The starting design is a 77-residue minibinder that lays two helices across a pentatricopeptide repeat-containing protein from Mesangiospermae.

Target sequence: MKDKGVRPDIITYNILIGALCREGESRKAVKLLNEMLEMGLSPSHLTYNTLIDGFCGEGNLATALNTRTRMEREGKRANIVTYNVLIKGLCQKGKMEEANGLLNEMLEKGLVPNRITYDVIRDEMVERGFVPDIDGHLYGGV

Starting binder: MSFIEEMKVYLKMIDRNIENLKEVIEELEEDDDDDDDDDNEERLEDARYYLEEYEHEKEEVEKLLEKEEKKEKKKKK

Modelled complex:
Amino acid sequence: MKDKGVRPDIITYNILIGALCREGESRKAVKLLNEMLEMGLSPSHLTYNTLIDGFCGEGNLATALNTRTRMEREGKRANIVTYNVLIKGLCQKGKMEEANGLLNEMLEKGLVPNRITYDVIRDEMVERGFVPDIDGHLYGGV
Amino acid sequence: MSFIEEMKVYLKMIDRNIENLKEVIEELEEDDDDDDDDDNEERLEDARYYLEEYEHEKEEVEKLLEKEEKKEKKKKK
Repeated sequence: MKDKGVRPDIITYNILIGALCREGESRKAVKLLNEMLEMGLSPSHLTYNTLIDGFCGEGNLATALNTRTRMEREGKRANIVTYNVLIKGLCQKGKMEEANGLLNEMLEKGLVPNRITYDVIRDEMVERGFVPDIDGHLYGGV
Repeated sequence: MSFIEEMKVYLKMIDRNIENLKEVIEELEEDDDDDDDDDNEERLEDARYYLEEYEHEKEEVEKLLEKEEKKEKKKKK
């Protein structure tokens, strides 16, 4: 049986995972995630979004997308925060067609892009000569 | 960076996520006309669920931060 009340180990893991991601040690952060799961602890949406942001910041976009897939397989649906982080990472790497694809997927799942979503896209795409299509289609020279 | 400082950074990240979710909920509540009821209600339930999850984690981190700050003050005495 587990300890009474809230599990401080979950919160501590989340904070440490965030710290490792900010230091560019996202692969070590995944090891902590795996340790959480082996202990029977359930990572939260924040846990997964923190990892995704960490991998995007390190330029590991494929791993970030795989982490979102893992998140959903574990029963944690990707939310607007998840998509904002992924879209930002894709835009920063110039992968505008893939960013538009996530925007379309976001809309199909009923997640409404907000001001932060469009600010991230606008800032990166204007620097690269693209204008994001609000209806979910990237318009331009892909 | 100390663990106390890491908790403060983590709280700022949670607050940004909470702000995003509140914006989504506000927009969905403004579009609460009858033309898309089922889809809008599911989106509202999802957004409210995530908001409650993030607010709960914020409270737990704040409790932990307060406890750790008390330990630091005791060590300085």

Binder helix 1 runs from the target's I15 and R22, past L46, to N114 and I116. Helix 2 returns alongside it, passing the target's R77 and H45 to reach I11. The structures and binding outcomes described here all come from a model, and none is a measurement. Each candidate changes the binder of the incumbent, the best design so far, and is judged against it.

## Candidate 1

Q: Binder V24, in helix 1, rests against target I80. What does V24S do?

A: Predicted affinity is higher, and this becomes the incumbent. S24 only grazes target I80, V112 and N114, while binder N20 gains a hydrogen bond to target N84. A smaller, polar side chain may let this stretch of helix settle more comfortably.

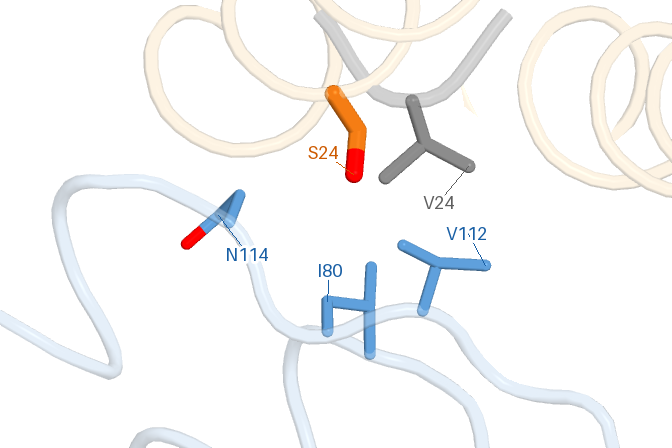
V24S near target I80, V112 and N114, with the old side chain gray, the new one orange and target residues blue. Each close-up shows one of several predicted models, with close polar atoms joined by dashes; only those that persist from model to model count as bonds in the text.

## Candidate 2

Q: In helix 2, Y54 touches target L46 and V81 and hydrogen-bonds to N49. Binder E57 touches target I11 and L46 and hydrogen-bonds to N14. How does Y54L+E57L fare?

A: Predicted affinity is far lower, so the incumbent stays. The binder can no longer be placed reliably on the target. Leucine side chains cannot make either hydrogen bond, a plausible cause, though the two changes cannot be separated.

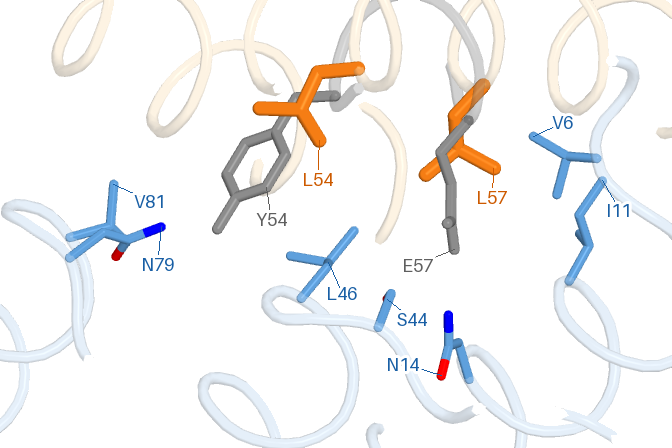
Y54L+E57L with target I11, N14, L46, N79 and V81.

## Candidate 3

Q: Binder E23, in helix 1, lies against target N114 and forms a salt bridge with R115. Y50, in helix 2, contacts target H45 and N79. What follows from E23V+Y50H?

A: The pair gives higher predicted affinity, and both changes are kept. V23 touches target N114, R115 and now I116, while H50 retains the tyrosine's partners. Binder Y10 gains a hydrogen bond to target N14, and binder M13 leaves target L46. Nonpolar contact with I116 may outweigh the lost salt bridge, but either change could be responsible.

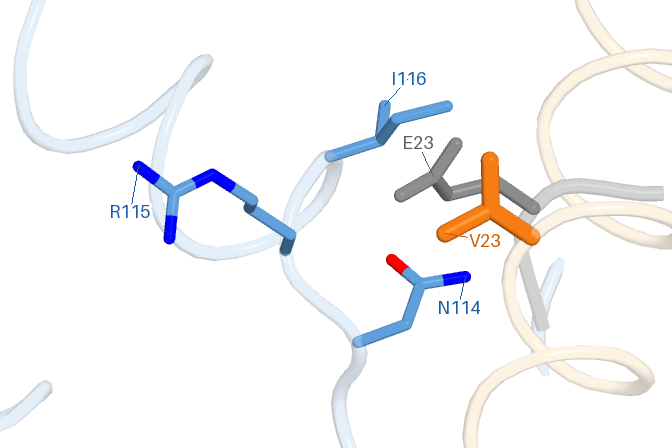
E23V beside target N114, R115 and I116.

## Candidate 4

Q: E60, in helix 2, leans on target I11. What happens with E60Y?

A: Predicted affinity is lower, and glutamate stays. Tyrosine touches the same I11, so the contacts do not explain the loss.

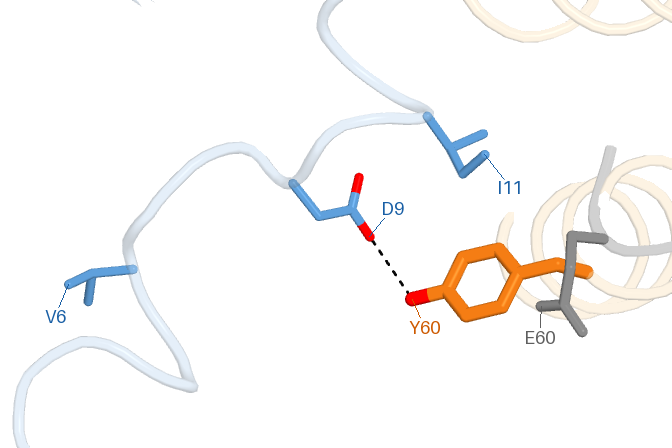
E60Y near target V6, D9 and I11.

## Candidate 5

Q: In the incumbent, S24 of helix 1 hydrogen-bonds to target N114. E57 of helix 2 still bonds to target N14 and touches I11 and L46. How does S24R+E57Q compare?

A: It is set aside with much lower predicted affinity, and no dependable bound arrangement emerges. Arginine may crowd a spot that suits serine, or position 57 may need its negative charge. The pair cannot tell these possibilities apart.

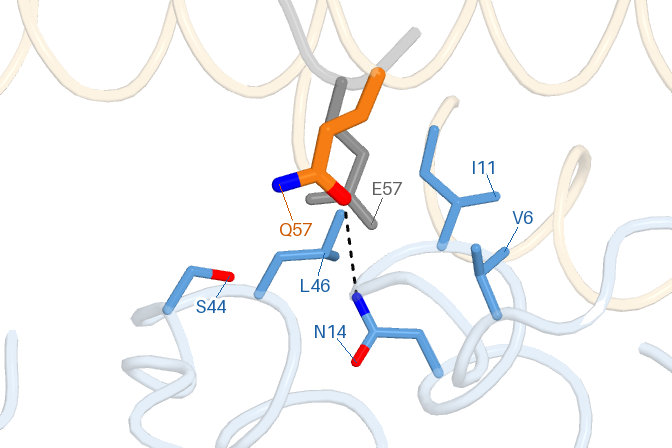
E57Q among target I11, N14, S44 and L46.

## Candidate 6

Q: E53, in helix 2, sits against target H45 and L46. What is the effect of E53P?

A: The incumbent holds, as predicted affinity is lower. P53 makes no lasting contact with the target, although binder N20 picks up target V81. Losing the glutamate's contacts probably matters, and proline, which lacks a backbone amide hydrogen, may also disturb the helix.

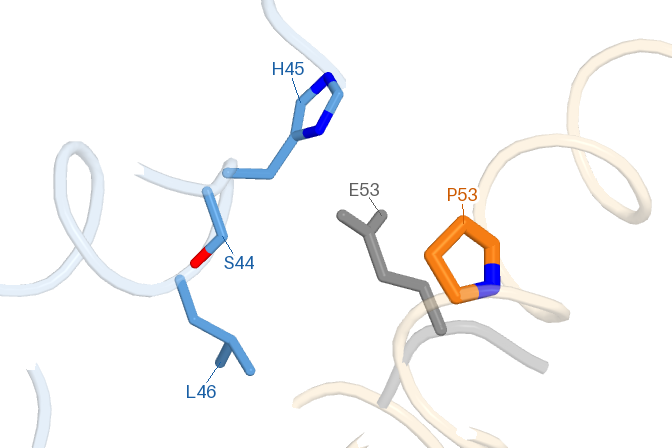
E53P beside target S44, H45 and L46.

## Candidate 7

Q: N20, in helix 1, hydrogen-bonds to target N84 and N114, has a backbone hydrogen bond with N114, and touches I116. Where does N20T lead?

A: It leads to higher predicted affinity and a new incumbent. T20 keeps the backbone bond, gives up the other contacts and settles on target I80. Binder V61 also gains contact with target I15. Threonine's methyl group plausibly suits the nonpolar I80, a reminder that fit can matter more than extra hydrogen bonds.

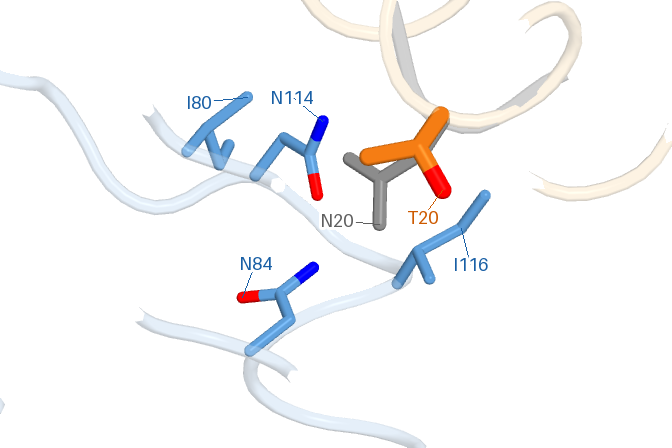
N20T among target I80, N84, N114 and I116.

## Candidate 8

Q: E26, in helix 1, forms a salt bridge with target R115. E53, in helix 2, touches target H45 and L46 and now hydrogen-bonds to both the side chain and backbone of H45. What does E26L+E53L do?

A: Predicted affinity comes out lower, and neither change is kept. L26 hardly reaches R115, and L53 has no stable partner. Binder M13 and T20 gain contact with target L46 and V81, respectively, apparently too little to replace the polar interactions lost at the two sites.

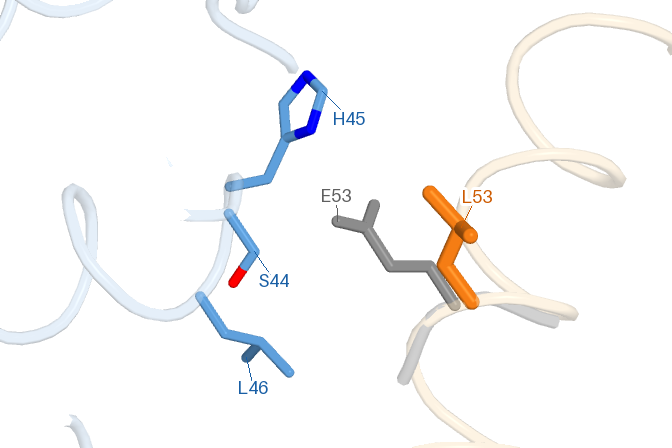
E53L with target S44, H45 and L46.

## Candidate 9

Q: V23, in helix 1, contacts target N114, R115 and I116. R43, in helix 2, hydrogen-bonds to the backbone of target G110 and touches V112. What about V23F+R43Q?

A: Predicted affinity is far lower, so the pair is dropped. Q43 preserves the arginine's contacts, whereas F23 keeps R115 and I116 but loses N114. Also gone are the bonds from binder S24 to target N114, binder E26 to target R115, and binder E53 to the target H45 backbone. The bulky ring may shift the binder, though R43Q could contribute.

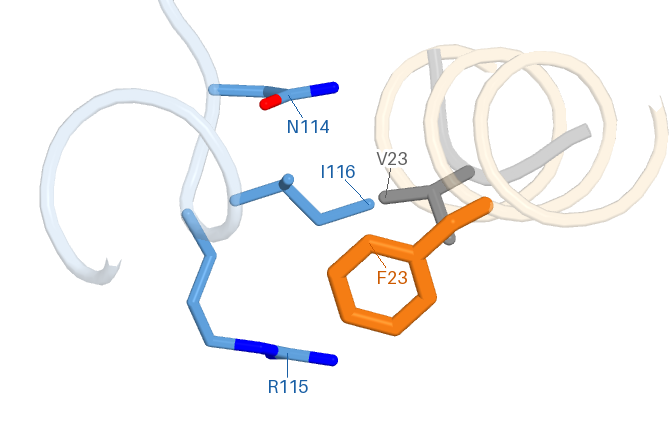
V23F beside target N114, R115 and I116.

## Candidate 10

Q: In helix 2, Y54 touches target L46 and hydrogen-bonds to N49, while binder L64 skims target I11, T12 and I15. How does Y54F+L64V turn out?

A: With lower predicted affinity, it leaves the incumbent in place. F54 touches target H45 and L46 but lacks the N49 bond, and V64 just brushes I11. Binder H50 loses target N79 and binder E53 loses part of its hold on H45, while binder T20 and V61 gain target V81 and I11, respectively. The missing hydroxyl is a likely cause, although it is not tested alone.

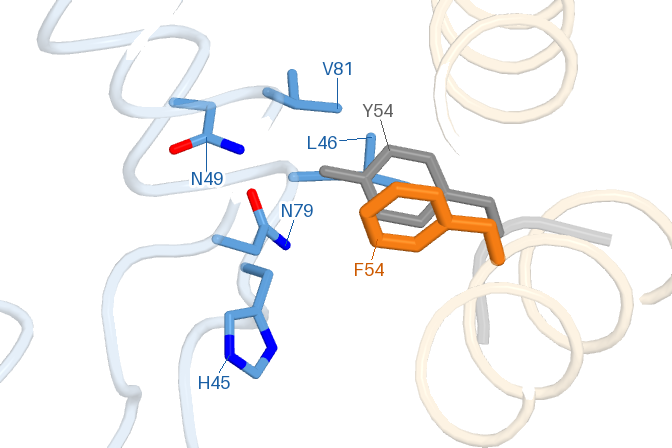
Y54F among target H45, L46, N49, N79 and V81.

## Candidate 11

Q: E19, in helix 1, scarcely meets target I116, and E60, in helix 2, rests on target I11. What comes of E19A+E60F?

A: Predicted affinity is much lower, and both changes are discarded. A19 remains marginal. F60 spreads over target V6, P8 and I11, but binder E53 loses its packing on target H45 and L46 and its bond to the H45 backbone. The ring may draw helix 2 out of position, though a cost from E19A cannot be excluded.

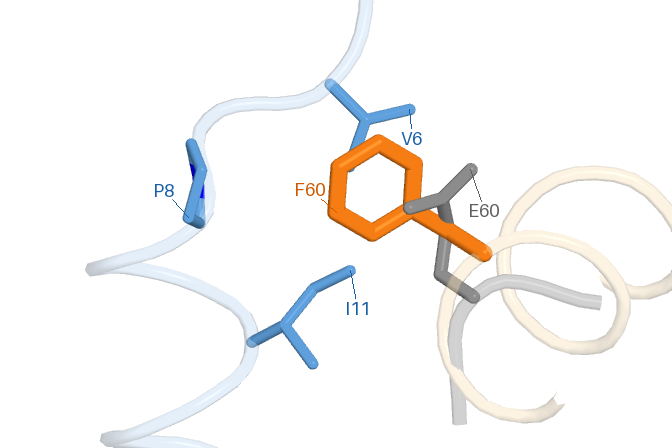
E60F near target V6, P8 and I11.

## Candidate 12

Q: V61, in helix 2, contacts target I15. What does V61T do?

A: Predicted affinity is essentially unchanged, and the incumbent keeps valine. T61 only skirts target I11 and I15, suggesting that close packing here contributes little.

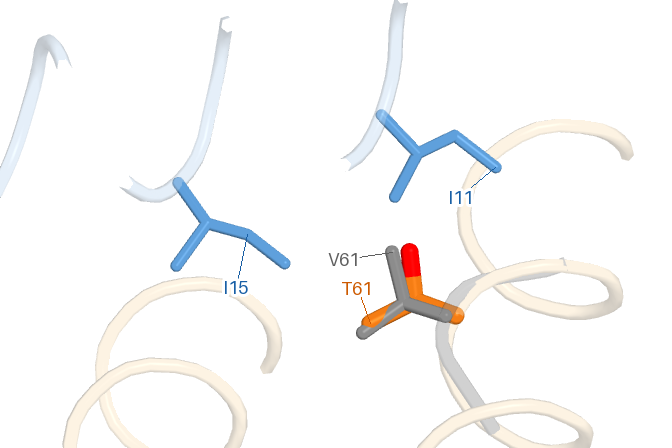
V61T with target I11 and I15.

## Candidate 13

Q: Y10, in helix 1, lies across target N14 and I15. How does Y10P fare?

A: Tyrosine stays, because predicted affinity is far lower. P10 retains only I15. Binder F3 loses target L16, and binder E53 loses target L46 and the H45 backbone bond. Meanwhile binder M13, T20 and Y54 gain target D53, V81 and H45, respectively. Such scattered effects suggest that removing the ring and placing proline in the helix reseats the binder.

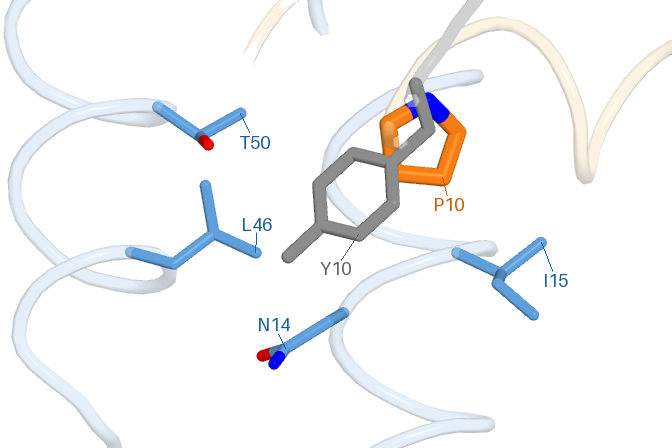
Y10P among target N14, I15, L46 and T50.

## Candidate 14

Q: V23 of helix 1 touches target N114, R115 and I116, and E53 of helix 2 bonds to target H45 and touches L46. What happens with V23T+E53Q?

A: The result is lower predicted affinity, and the incumbent stands. T23 keeps the valine's partners, but Q53 makes no persistent contact. This points toward a need for the carboxylate beside H45, though added polarity at position 23 may also cost something.

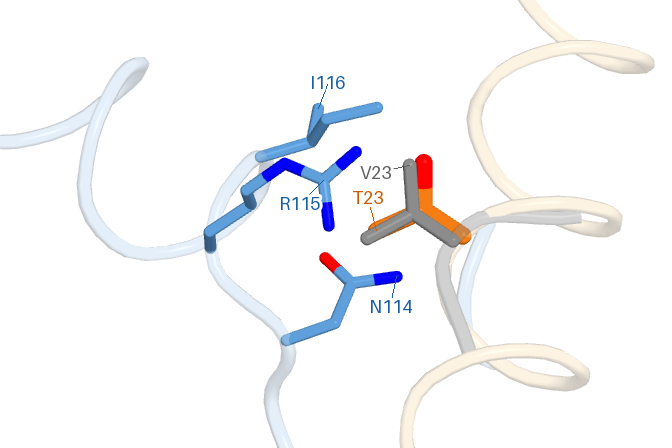
V23T beside target N114, R115 and I116.

## Candidate 15

Q: E6, in helix 1, touches target A19 and forms a salt bridge with R22, close to the like charge of target E23. What is the effect of E6V?

A: Predicted affinity is lower, so E6 remains. The valine contacts target I15 and A19 but cannot form a salt bridge. Pairing with R22 seems worth more than the added packing and relief from repulsion.

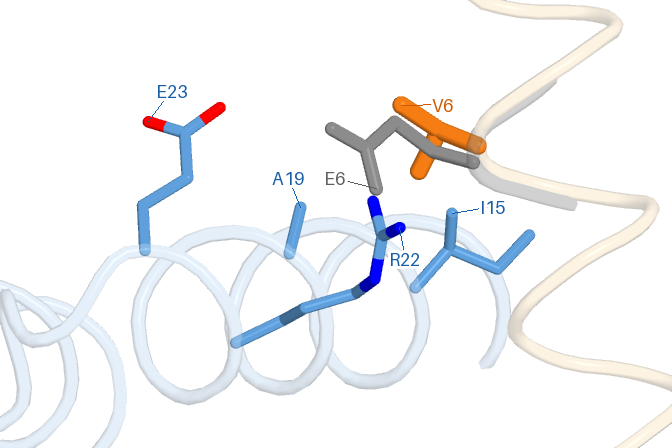
E6V with target I15, A19, R22 and E23.

## Candidate 16

Q: Binder E6 touches target A19 and pairs with R22. Further along helix 1, E27 touches target N114 and holds R115 through a salt bridge and a hydrogen bond to its backbone. How does E6L+E27W compare?

A: Its predicted affinity is far lower, and it is not kept. L6 touches only A19, and W27 moves to target V112. Binder T20 loses its backbone bond with N114 and binder V23 loses target R115 and I116, although binder L21 gains target I80. Removing salt bridges at both ends of the helix probably loosens it, and tryptophan's bulk may add strain.

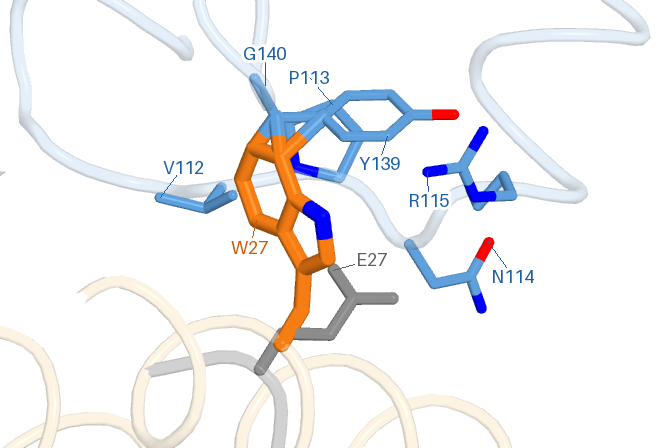
E27W near target V112, P113, N114 and R115.

## Candidate 17

Q: Binder I14, in helix 1, rests on target L46. What follows from I14Q?

A: Predicted affinity is about level, and the incumbent is retained. Q14 also touches L46, so its methylene groups may stand in adequately for isoleucine.

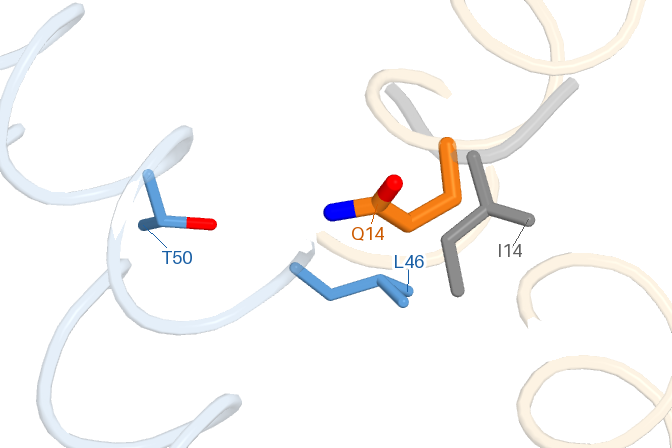
I14Q beside target L46 and T50.

## What the target wants

The best design carries N20T+E23V+V24S+Y50H. Its predicted affinity is far higher than that of the start, and its interface is modelled with confidence.

Final binder: MSFIEEMKVYLKMIDRNIETLKVSIEELEEDDDDDDDDDNEERLEDARYHLEEYEHEKEEVEKLLEKEEKKEKKKKK

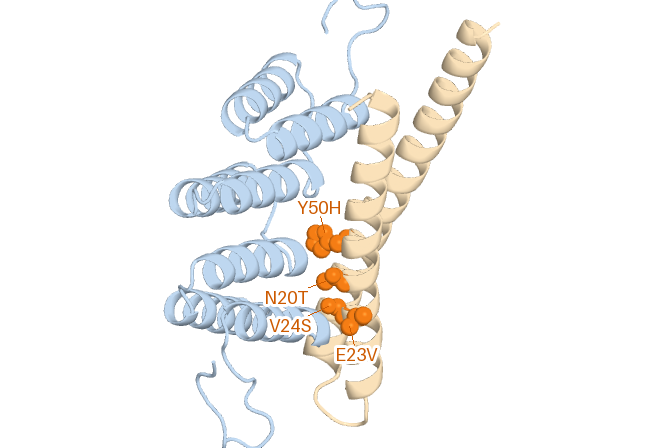
The whole final complex, with the target pale blue, the binder pale orange and side chains that differ from the start as orange spheres.

Facing the target's I80 and its N114 to I116 stretch, the predictions favor compact binder side chains: threonine at 20, serine at 24 and valine at 23. The valine's benefit is seen only together with histidine at 50, which lies against target H45 and N79. Helix 1 also does best with Y10 over target N14 and I15, and with glutamates facing arginines: binder E6 at target R22 and, judging from paired changes, binder E26 and E27 at target R115.

On helix 2, the predictions favor side chains that both touch target L46 and make a hydrogen bond: binder E53 to target H45, binder Y54 to target N49, and binder E57 to target N14. The evidence for Y54 and E57 comes only from paired changes. Binder positions 14 and 61 each tolerate the polar replacement tried.

The predictions argue against proline within the helices, aromatic rings at 60 and probably at 23 and 27, and exchanging these salt bridges and helix 2 hydrogen bonds for nonpolar contact alone.